The target is plastocyanin A/B from Petroselinum crispum.

Target sequence: AEVKLGSDDGGLVFSPSSFTVAAGEKITFKNNAGFPHNIVFDEDEVPAGVNAEKISQPEYLNGAGETYEVTLTEKGTYKFYCEPHAGAGMKGEVTVN

Starting antibody Fv, with heavy (HC) and light (LC) chains each numbered sequentially: VH: QVQLVQSGAEVKKPGASVKVSCKASGYTFIFSHIHWVRQAPGQGLEWMGYIDLIVDFGKYAQNFQDRVTMTRDTSISTAYMELSRLRSDDTAVYYCAREDYASQNFAMDYWGQGTTVTVSS VL: DIVMSQSPSSLSASVGDRVTITCKSSQSLYRGHRKRNALAWYQQKPGKSPKLLIYWADKLESGVPDRFSGSGSGTDFTLTISSLQPEDFATYYCQQYYDGSTFGQGTKLEIK

This is the structural model for those sequences.
Amino acid sequence: AEVKLGSDDGGLVFSPSSFTVAAGEKITFKNNAGFPHNIVFDEDEVPAGVNAEKISQPEYLNGAGETYEVTLTEKGTYKFYCEPHAGAGMKGEVTVN
Amino acid sequence: QVQLVQSGAEVKKPGASVKVSCKASGYTFIFSHIHWVRQAPGQGLEWMGYIDLIVDFGKYAQNFQDRVTMTRDTSISTAYMELSRLRSDDTAVYYCAREDYASQNFAMDYWGQGTTVTVSS
Amino acid sequence: DIVMSQSPSSLSASVGDRVTITCKSSQSLYRGHRKRNALAWYQQKPGKSPKLLIYWADKLESGVPDRFSGSGSGTDFTLTISSLQPEDFATYYCQQYYDGSTFGQGTKLEIK
Repeated sequence: AEVKLGSDDGGLVFSPSSFTVAAGEKITFKNNAGFPHNIVFDEDEVPAGVNAEKISQPEYLNGAGETYEVTLTEKGTYKFYCEPHAGAGMKGEVTVN
Repeated sequence: QVQLVQSGAEVKKPGASVKVSCKASGYTFIFSHIHWVRQAPGQGLEWMGYIDLIVDFGKYAQNFQDRVTMTRDTSISTAYMELSRLRSDDTAVYYCAREDYASQNFAMDYWGQGTTVTVSS
Repeated sequence: DIVMSQSPSSLSASVGDRVTITCKSSQSLYRGHRKRNALAWYQQKPGKSPKLLIYWADKLESGVPDRFSGSGSGTDFTLTISSLQPEDFATYYCQQYYDGSTFGQGTKLEIK
């Protein structure tokens, strides 16, 4: 699955913001508009036993085309956000079946 | 060095609006947030909101939602806070403060000198 | 909004004393991906702008004397001045930055 960081018109969003993957399916977050973005999860917003720190990318993707790849194996719903832009609504969720 | 310089003191009547400016220098303006915080005489600090400088988006404290607008002009590295429908209890010092999210500390590390706004009939 | 409560509202102390100021939040400020709490401490002297002392609850801002320290987690936080100096006369504020921002009401520190 591919998730854009920032819409084509420069909005502060993940695109798509809600999606489903199979356990172990690769997720690619790709900086689209070239603004600084990161992808972080909180411990209470992921399935029990998942290490939020391990799956988070707190270091910014600064340039268009930069990527972060992650695979999620525990089934359930994972909520994520961009730290500097969560207030603007830059949040998302992925369901692992 | 990082510096935030605010516009001068204002005297306003109830019902008017005030627009305070905050000019930044010494860093990359758009990779930060500018917060606005006020302090009434003898009182504590009250957060009003912040503005994202890339997309001109503001997040406002609930009790200011209806009256505050935060904007910016990136060509002159300046943020603005406008408070409308002023009341006497809006008399305060208004501060701008930088949140440098590039450093990932997300605290307000540099503050402007403050702008005194007096609302009197 | 997350409510921040400071205590005491004011205190008097002598040069050299150890001083503690507490701050409580109405909900946890813990960020799991950072294993840190979104809490800052500020110092404000009369007629001056606030100055950042501590961020992430226990990290000392550059240029701040090491007699200042922060501790705590979840909802309970403490600012400590290990040996009070004359220049530490000020009002101190905690601030949450977990969701928006909220300041505590302040603690006025007076030097005897």

All structures and binding outcomes here come from computation, not from measurement.

## Variant 1: HC Q104I

HC Q104I, in CDR-H3, ranks about level with the starting design, which remains the parent. Isoleucine keeps glutamine's packing against target Y60 but cannot hydrogen bond to the target P58 backbone. Two polar LC contacts also disappear, so these bonds seem dispensable in this setting.

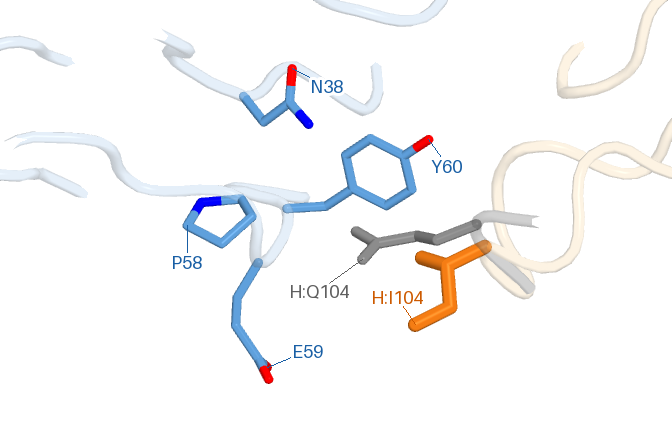
HC Q104I near target P58 and Y60, with the old side chain gray, the new one orange and target residues blue. Dashes in these pictures mark polar contacts in a single prediction; the text follows the consensus of the predictions, so the two can differ.

## Variant 2: HC V55Y

HC V55Y, in CDR-H2, is predicted to bind more weakly and is dropped. Tyrosine retains valine's contact with target L12 and adds hydrogen bonds to the backbone of target G10 and G11. However, HC H33 and HC I54 lose their packing against target P84 and F35, respectively, suggesting that the larger ring displaces its neighbors.

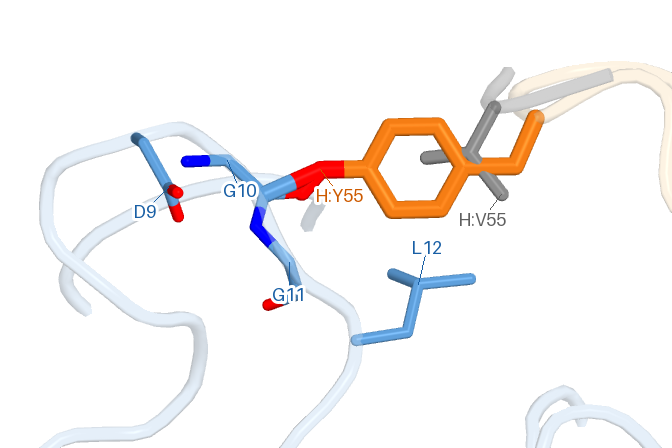
HC V55Y beside target G10, G11 and L12.

## Variant 3: HC Q104K, LC R36K

Pairing HC Q104K with LC R36K leaves the ranking essentially unchanged, and the parent stays. HC K104 trades glutamine's contacts with target P58 and Y60 for a salt bridge to target E59, apparently an even exchange. LC position 36, in CDR-L1, has no steady target contact with either side chain.

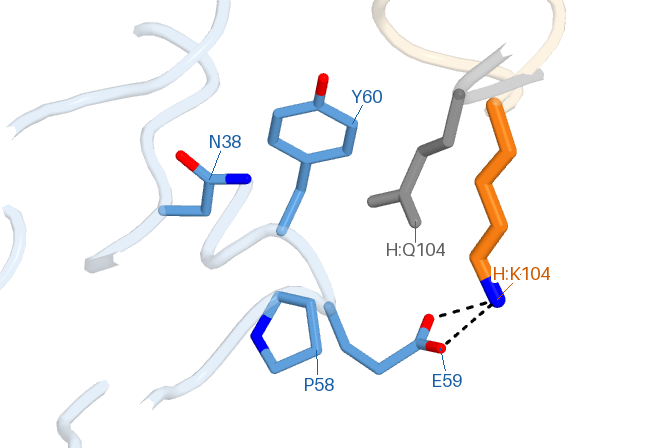
HC Q104K with target P58, E59 and Y60.

## Variant 4: HC Q104L, LC R36K

HC Q104L with LC R36K ranks higher and becomes the parent. Leucine rests against target Y60 and gives up the hydrogen bond to the target P58 backbone, which LC R34 now supplies. LC K36 still makes no steady contact. Comparison with variant 3 favors leucine over lysine at HC position 104, but leaves the contribution of LC R36K unresolved.

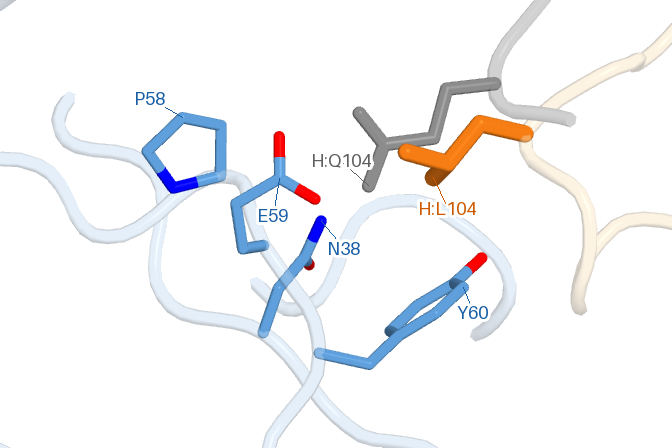
HC Q104L beside target P58 and Y60.

## Variant 5: HC H33R, HC F57N

Together, HC H33R and HC F57N are predicted to impair binding severely, and neither is kept. In the parent, HC H33 in CDR-H1 packs against target P84 and bonds to its backbone, while HC F57 in CDR-H2 covers target G87 and A88. The variant cannot be placed reliably on the target. Losing two fitted rings is a plausible cause, but their effects cannot be separated.

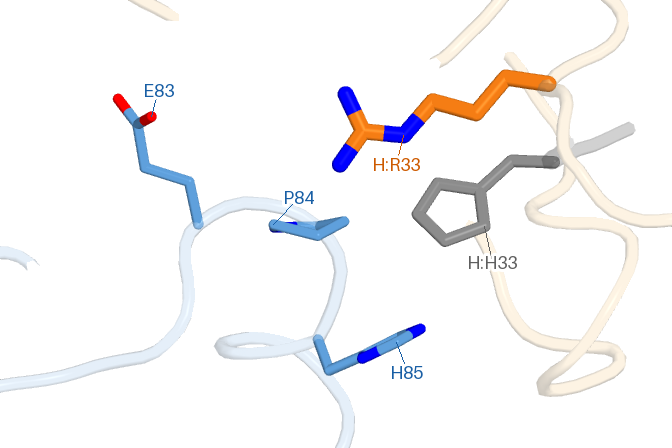
HC H33R with target E83, P84 and H85.

## Variant 6: HC A102P, LC R34Y

The combination of HC A102P and LC R34Y ranks lower and is set aside. Proline reaches target P36, where alanine only grazed target Y60. Tyrosine hydrogen bonds to target N38 and E83, replacing arginine's salt bridge to target E83 and bond to the target P58 backbone. HC Y101 also loses its bond to target Y60, and HC F106 its packing. Either the lost charge or a reshaped CDR-H3 could be responsible.

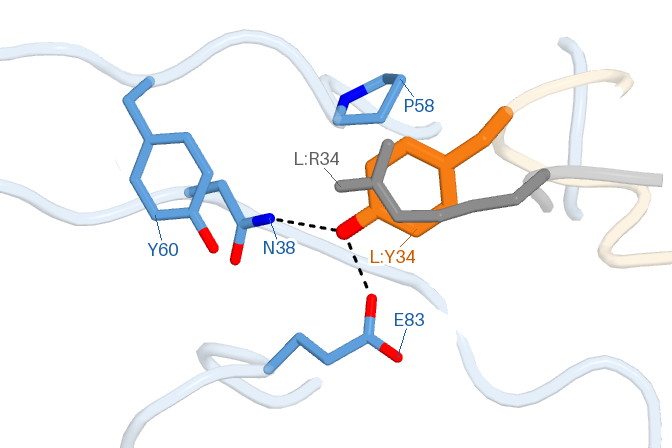
LC R34Y among target N38, P58 and E83.

## Variant 7: HC F57Y, LC G32K

With HC F57Y and LC G32K, the design is predicted to bind more weakly, so the parent stands. Tyrosine still covers target G87 and A88 and adds a bond to the target G87 backbone. Lysine packs against target E43, which glycine scarcely reached. Apart from HC F106 leaving target P84, the contacts offer little explanation.

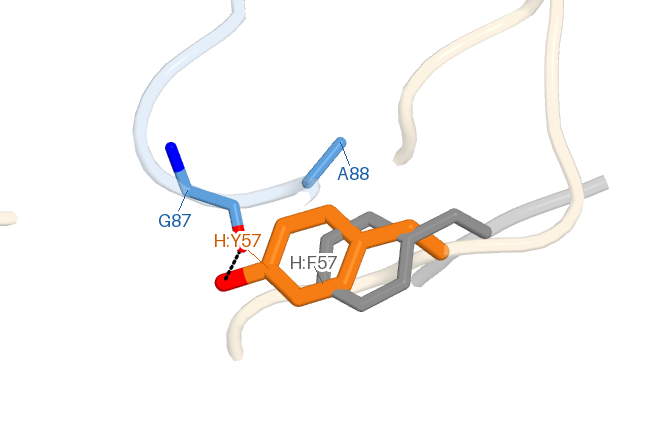
HC F57Y over target G87 and A88.

## Variant 8: HC D52E

HC D52E, in CDR-H2, is predicted to improve binding and is carried forward. Aspartate only brushes target L12 and H85, whereas glutamate packs against target L12. Since the charge is unchanged, the gain probably comes from the reach of one extra methylene.

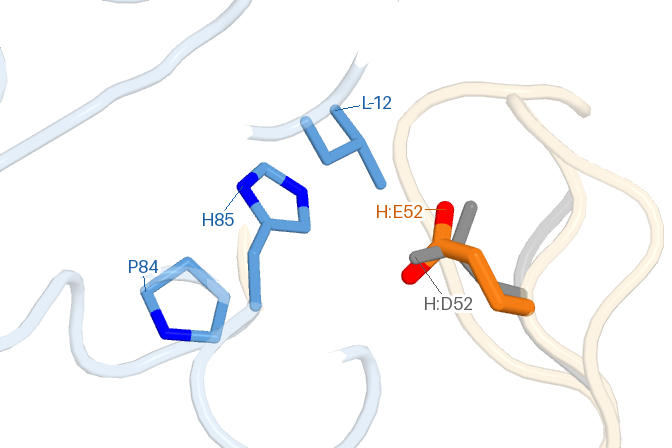
HC D52E near target L12, P84 and H85.

## Variant 9: HC I54T, LC G32S

HC I54T plus LC G32S ranks lower than the new parent and is dropped. Isoleucine lies against target L12 and F35, while the smaller, more polar threonine hardly reaches the surface. Serine gains a contact with target E43. Lost hydrophobic packing is a likely cost, although neither edit is isolated.

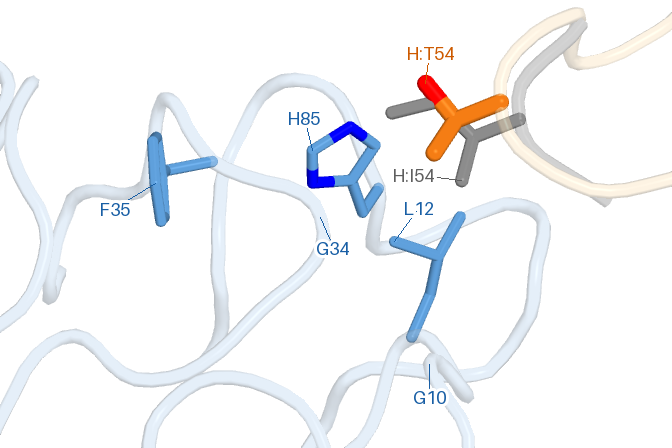
HC I54T beside target L12, G34 and F35.

## Variant 10: HC E52D, LC G32S

HC E52D combined with LC G32S is predicted to impair binding, and the parent is retained. Shortening the acid removes its packing against target L12, while serine forms a hydrogen bond to target E43. The result agrees with the preference for glutamate in variant 8, though serine may carry its own cost.

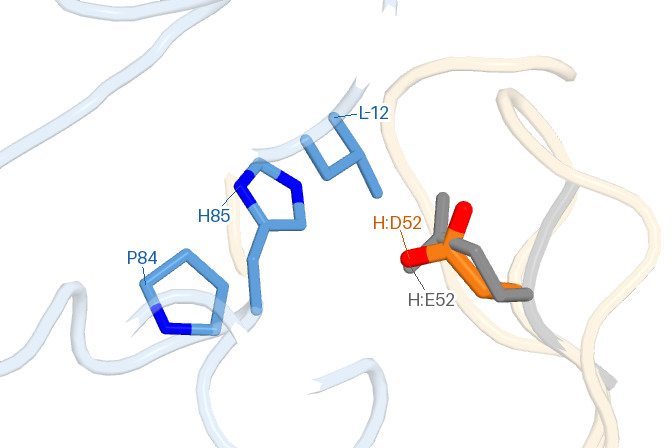
HC E52D near target L12, P84 and H85.

## Variant 11: HC F106Y

HC F106Y, in CDR-H3, makes no appreciable difference to the ranking and is not adopted. The new hydroxyl bonds to target Y60 and E83, but the ring, which packed against target E83 and P84, keeps only the former. These changes may cancel out.

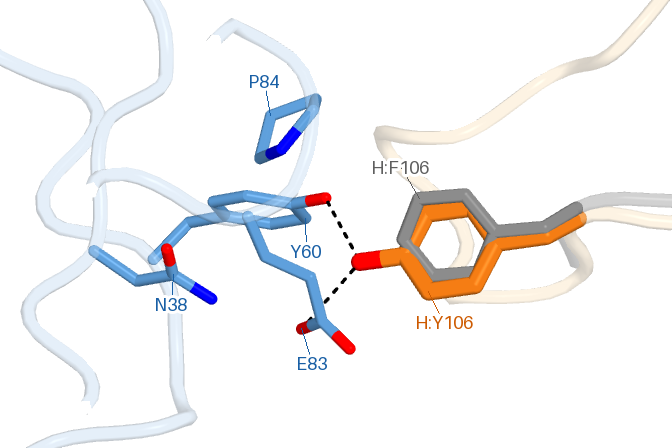
HC F106Y among target Y60, E83 and P84.

## Variant 12: HC F31V, HC L104Q, HC F106Y

The variant carrying HC F31V, HC L104Q and HC F106Y is predicted to bind more tightly and becomes the parent. In CDR-H1, valine gives up target P36 but stays on target F35, where HC I30 joins it. Glutamine restores its bond to the target P58 backbone while touching target Y60. Tyrosine bonds to target Y60 and E83, this time without losing target P84. Because HC F106Y alone was neutral, the gain appears to need at least one of the other edits.

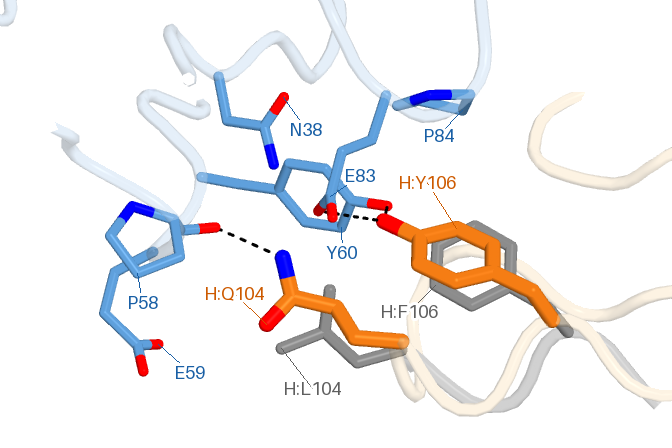
HC F106Y and HC L104Q with target P58, Y60, E83 and P84.

## Variant 13: HC V31F, HC E52D, HC Y106F

Making the reversions HC V31F, HC E52D and HC Y106F gives a design that ranks far lower and is discarded. HC F31 contacts target P36 instead of F35, HC D52 falls short of packing against target L12 and A88, and HC F106 lacks both hydroxyl bonds. HC I30, HC I54 and HC Y101 also lose contacts, suggesting that these HC positions support one another.

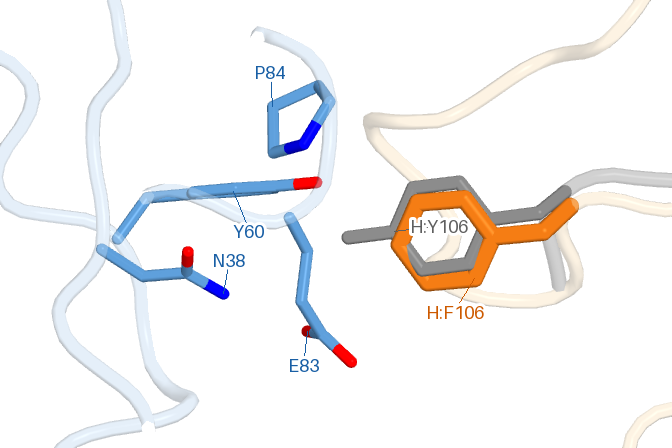
HC Y106F among target Y60, E83 and P84.

## Variant 14: LC R31L, LC G32R, LC K35R

The CDR-L1 edits LC R31L, LC G32R and LC K35R are predicted to impair binding greatly, and none is kept. Leucine forfeits the salt bridge to target D42, while LC R32 gains one to target E43 and LC R35 preserves the one to target E53. HC Q104 and HC Y106 lose their respective bonds to target P58 and E83. The loop's net charge is unchanged, so placement of the charges probably matters.

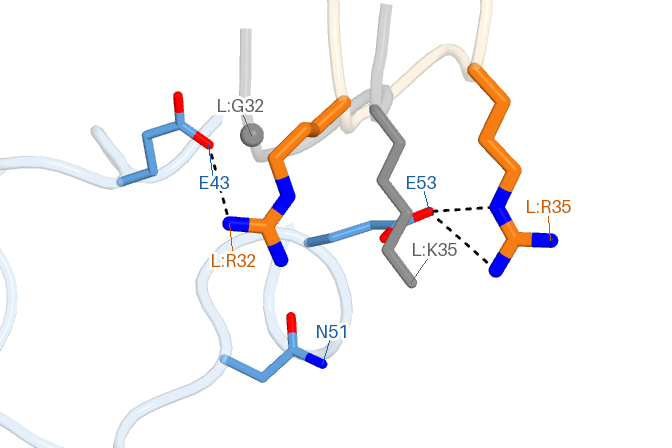
LC G32R and LC K35R near target E43, N51 and E53.

## Variant 15: HC F57S, LC R34I

HC F57S with LC R34I ranks far lower, leaving the parent in place. The edits remove the ring covering target G87 and A88 and a salt bridge to target E83. No dependable binding geometry emerges, so the new contacts are unknown and either loss could dominate.

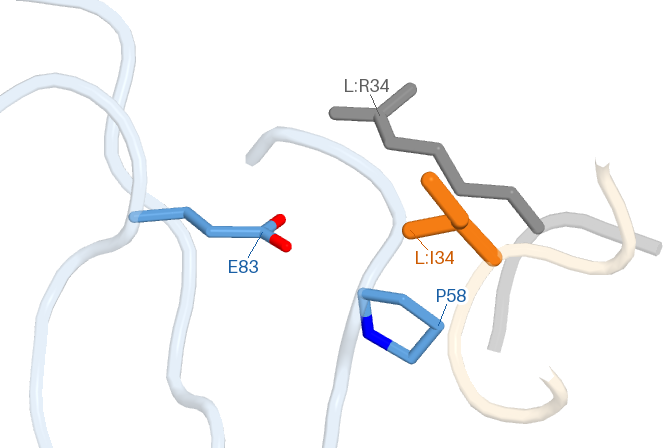
LC R34I near target P58 and E83, with the old binder superimposed on the new pose.

## Variant 16: HC I54F, HC F57W, LC R34H

With HC I54F, HC F57W and LC R34H, the design is predicted to bind much more weakly and is dropped. Its placement is too uncertain to assign contacts. Larger rings may crowd the parent's packing sites at target L12, F35, G87 and A88, and mostly neutral histidine is unlikely to replace arginine's salt bridge to target E83.

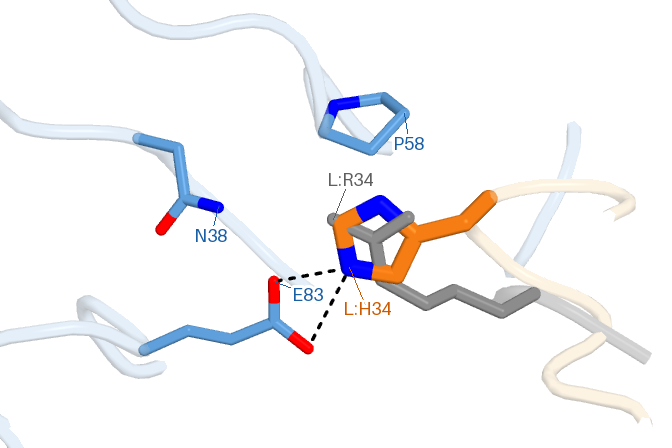
LC R34H with target N38, P58 and E83.

## Variant 17: HC Q104D

HC Q104D ranks lower and is not retained. Aspartate loses the bond to the target P58 backbone and only skims target Y60, while HC Y106 loses its bond to target E83. Given that isoleucine, leucine and lysine were tolerated, the likely problem is a short, negative side chain near target E59 and E83.

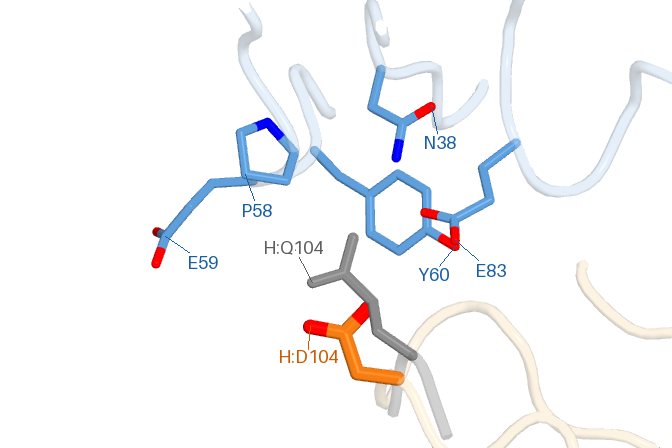
HC Q104D among target P58, E59, Y60 and E83.

## Variant 18: LC R31V

LC R31V is predicted to impair binding, so arginine stays. The salt bridge to target D42 gives way to a glancing contact with target E83, and HC H33 stops packing against target P84. This single edit supports the value of a long, positive side chain here.

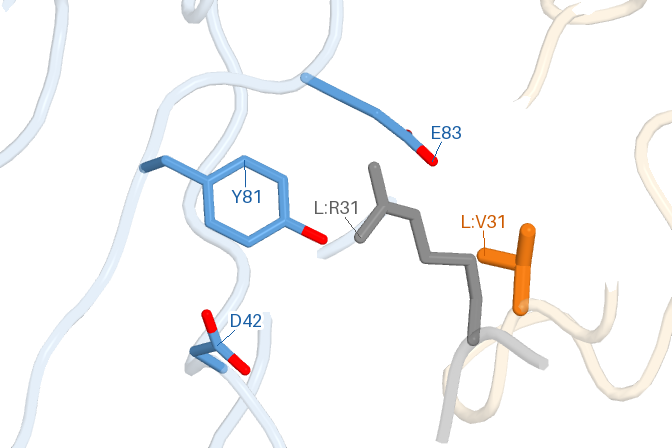
LC R31V near target D42, Y81 and E83.

## Variant 19: LC G32N

LC G32N ranks lower, and the parent is kept. Asparagine packs against and bonds to target E43, which glycine hardly contacts, but HC H33 again loses its packing against target P84. The local contacts do not explain the decline; glycine may permit a loop shape that other residues disturb.

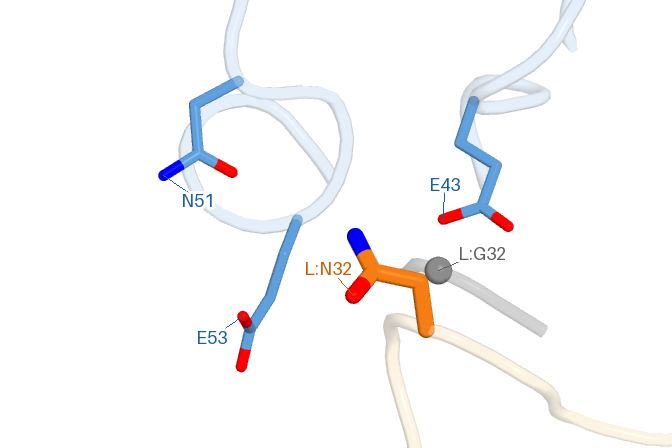
LC G32N beside target E43, N51 and E53.

## The resulting design

Variant 12 is the best overall and ranks far higher than the start, with a confidently predicted interface. Its net edits are HC F31V, HC D52E, HC F106Y and LC R36K.

Final sequence: VH: QVQLVQSGAEVKKPGASVKVSCKASGYTFIVSHIHWVRQAPGQGLEWMGYIELIVDFGKYAQNFQDRVTMTRDTSISTAYMELSRLRSDDTAVYYCAREDYASQNYAMDYWGQGTTVTVSS VL: DIVMSQSPSSLSASVGDRVTITCKSSQSLYRGHRKKNALAWYQQKPGKSPKLLIYWADKLESGVPDRFSGSGSGTDFTLTISSLQPEDFATYYCQQYYDGSTFGQGTKLEIK

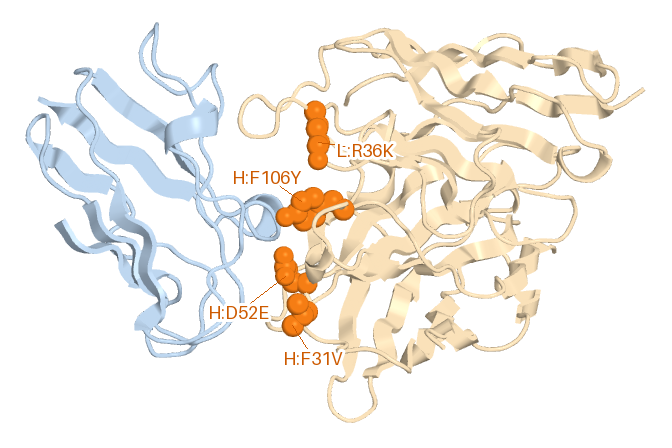
The whole final complex, with the target pale blue, the binder pale orange and side chains that differ from the start as orange spheres.

## What the predictions favor

Around target L12 and F35, the predictions favor modestly sized hydrophobic residues, namely HC I30, V31, I54 and V55, together with glutamate rather than aspartate at HC position 52. HC H33, Y101 and F57 supply rings against target P84, H85, G87 and A88. Near target Y60, the preferred combination includes HC Q104 and Y106, which both pack and hydrogen bond, although HC position 104 also tolerates aliphatic residues.

The acidic patch of target D42, E83 and E53 is best met by positive side chains at LC R31, R34 and K35, respectively, with LC H33 adding hydrogen bonds. Every variant replacing LC G32, LC R34 or HC F57 ranks lower, though the last two were only changed alongside other edits.

The predictions argue against an acid at HC position 104, a bulky ring at HC position 55, and removal of the CDR-L1 charges. Extra hydrogen bonds are a poor guide on their own, since several variants gain them while losing established packing and rank lower.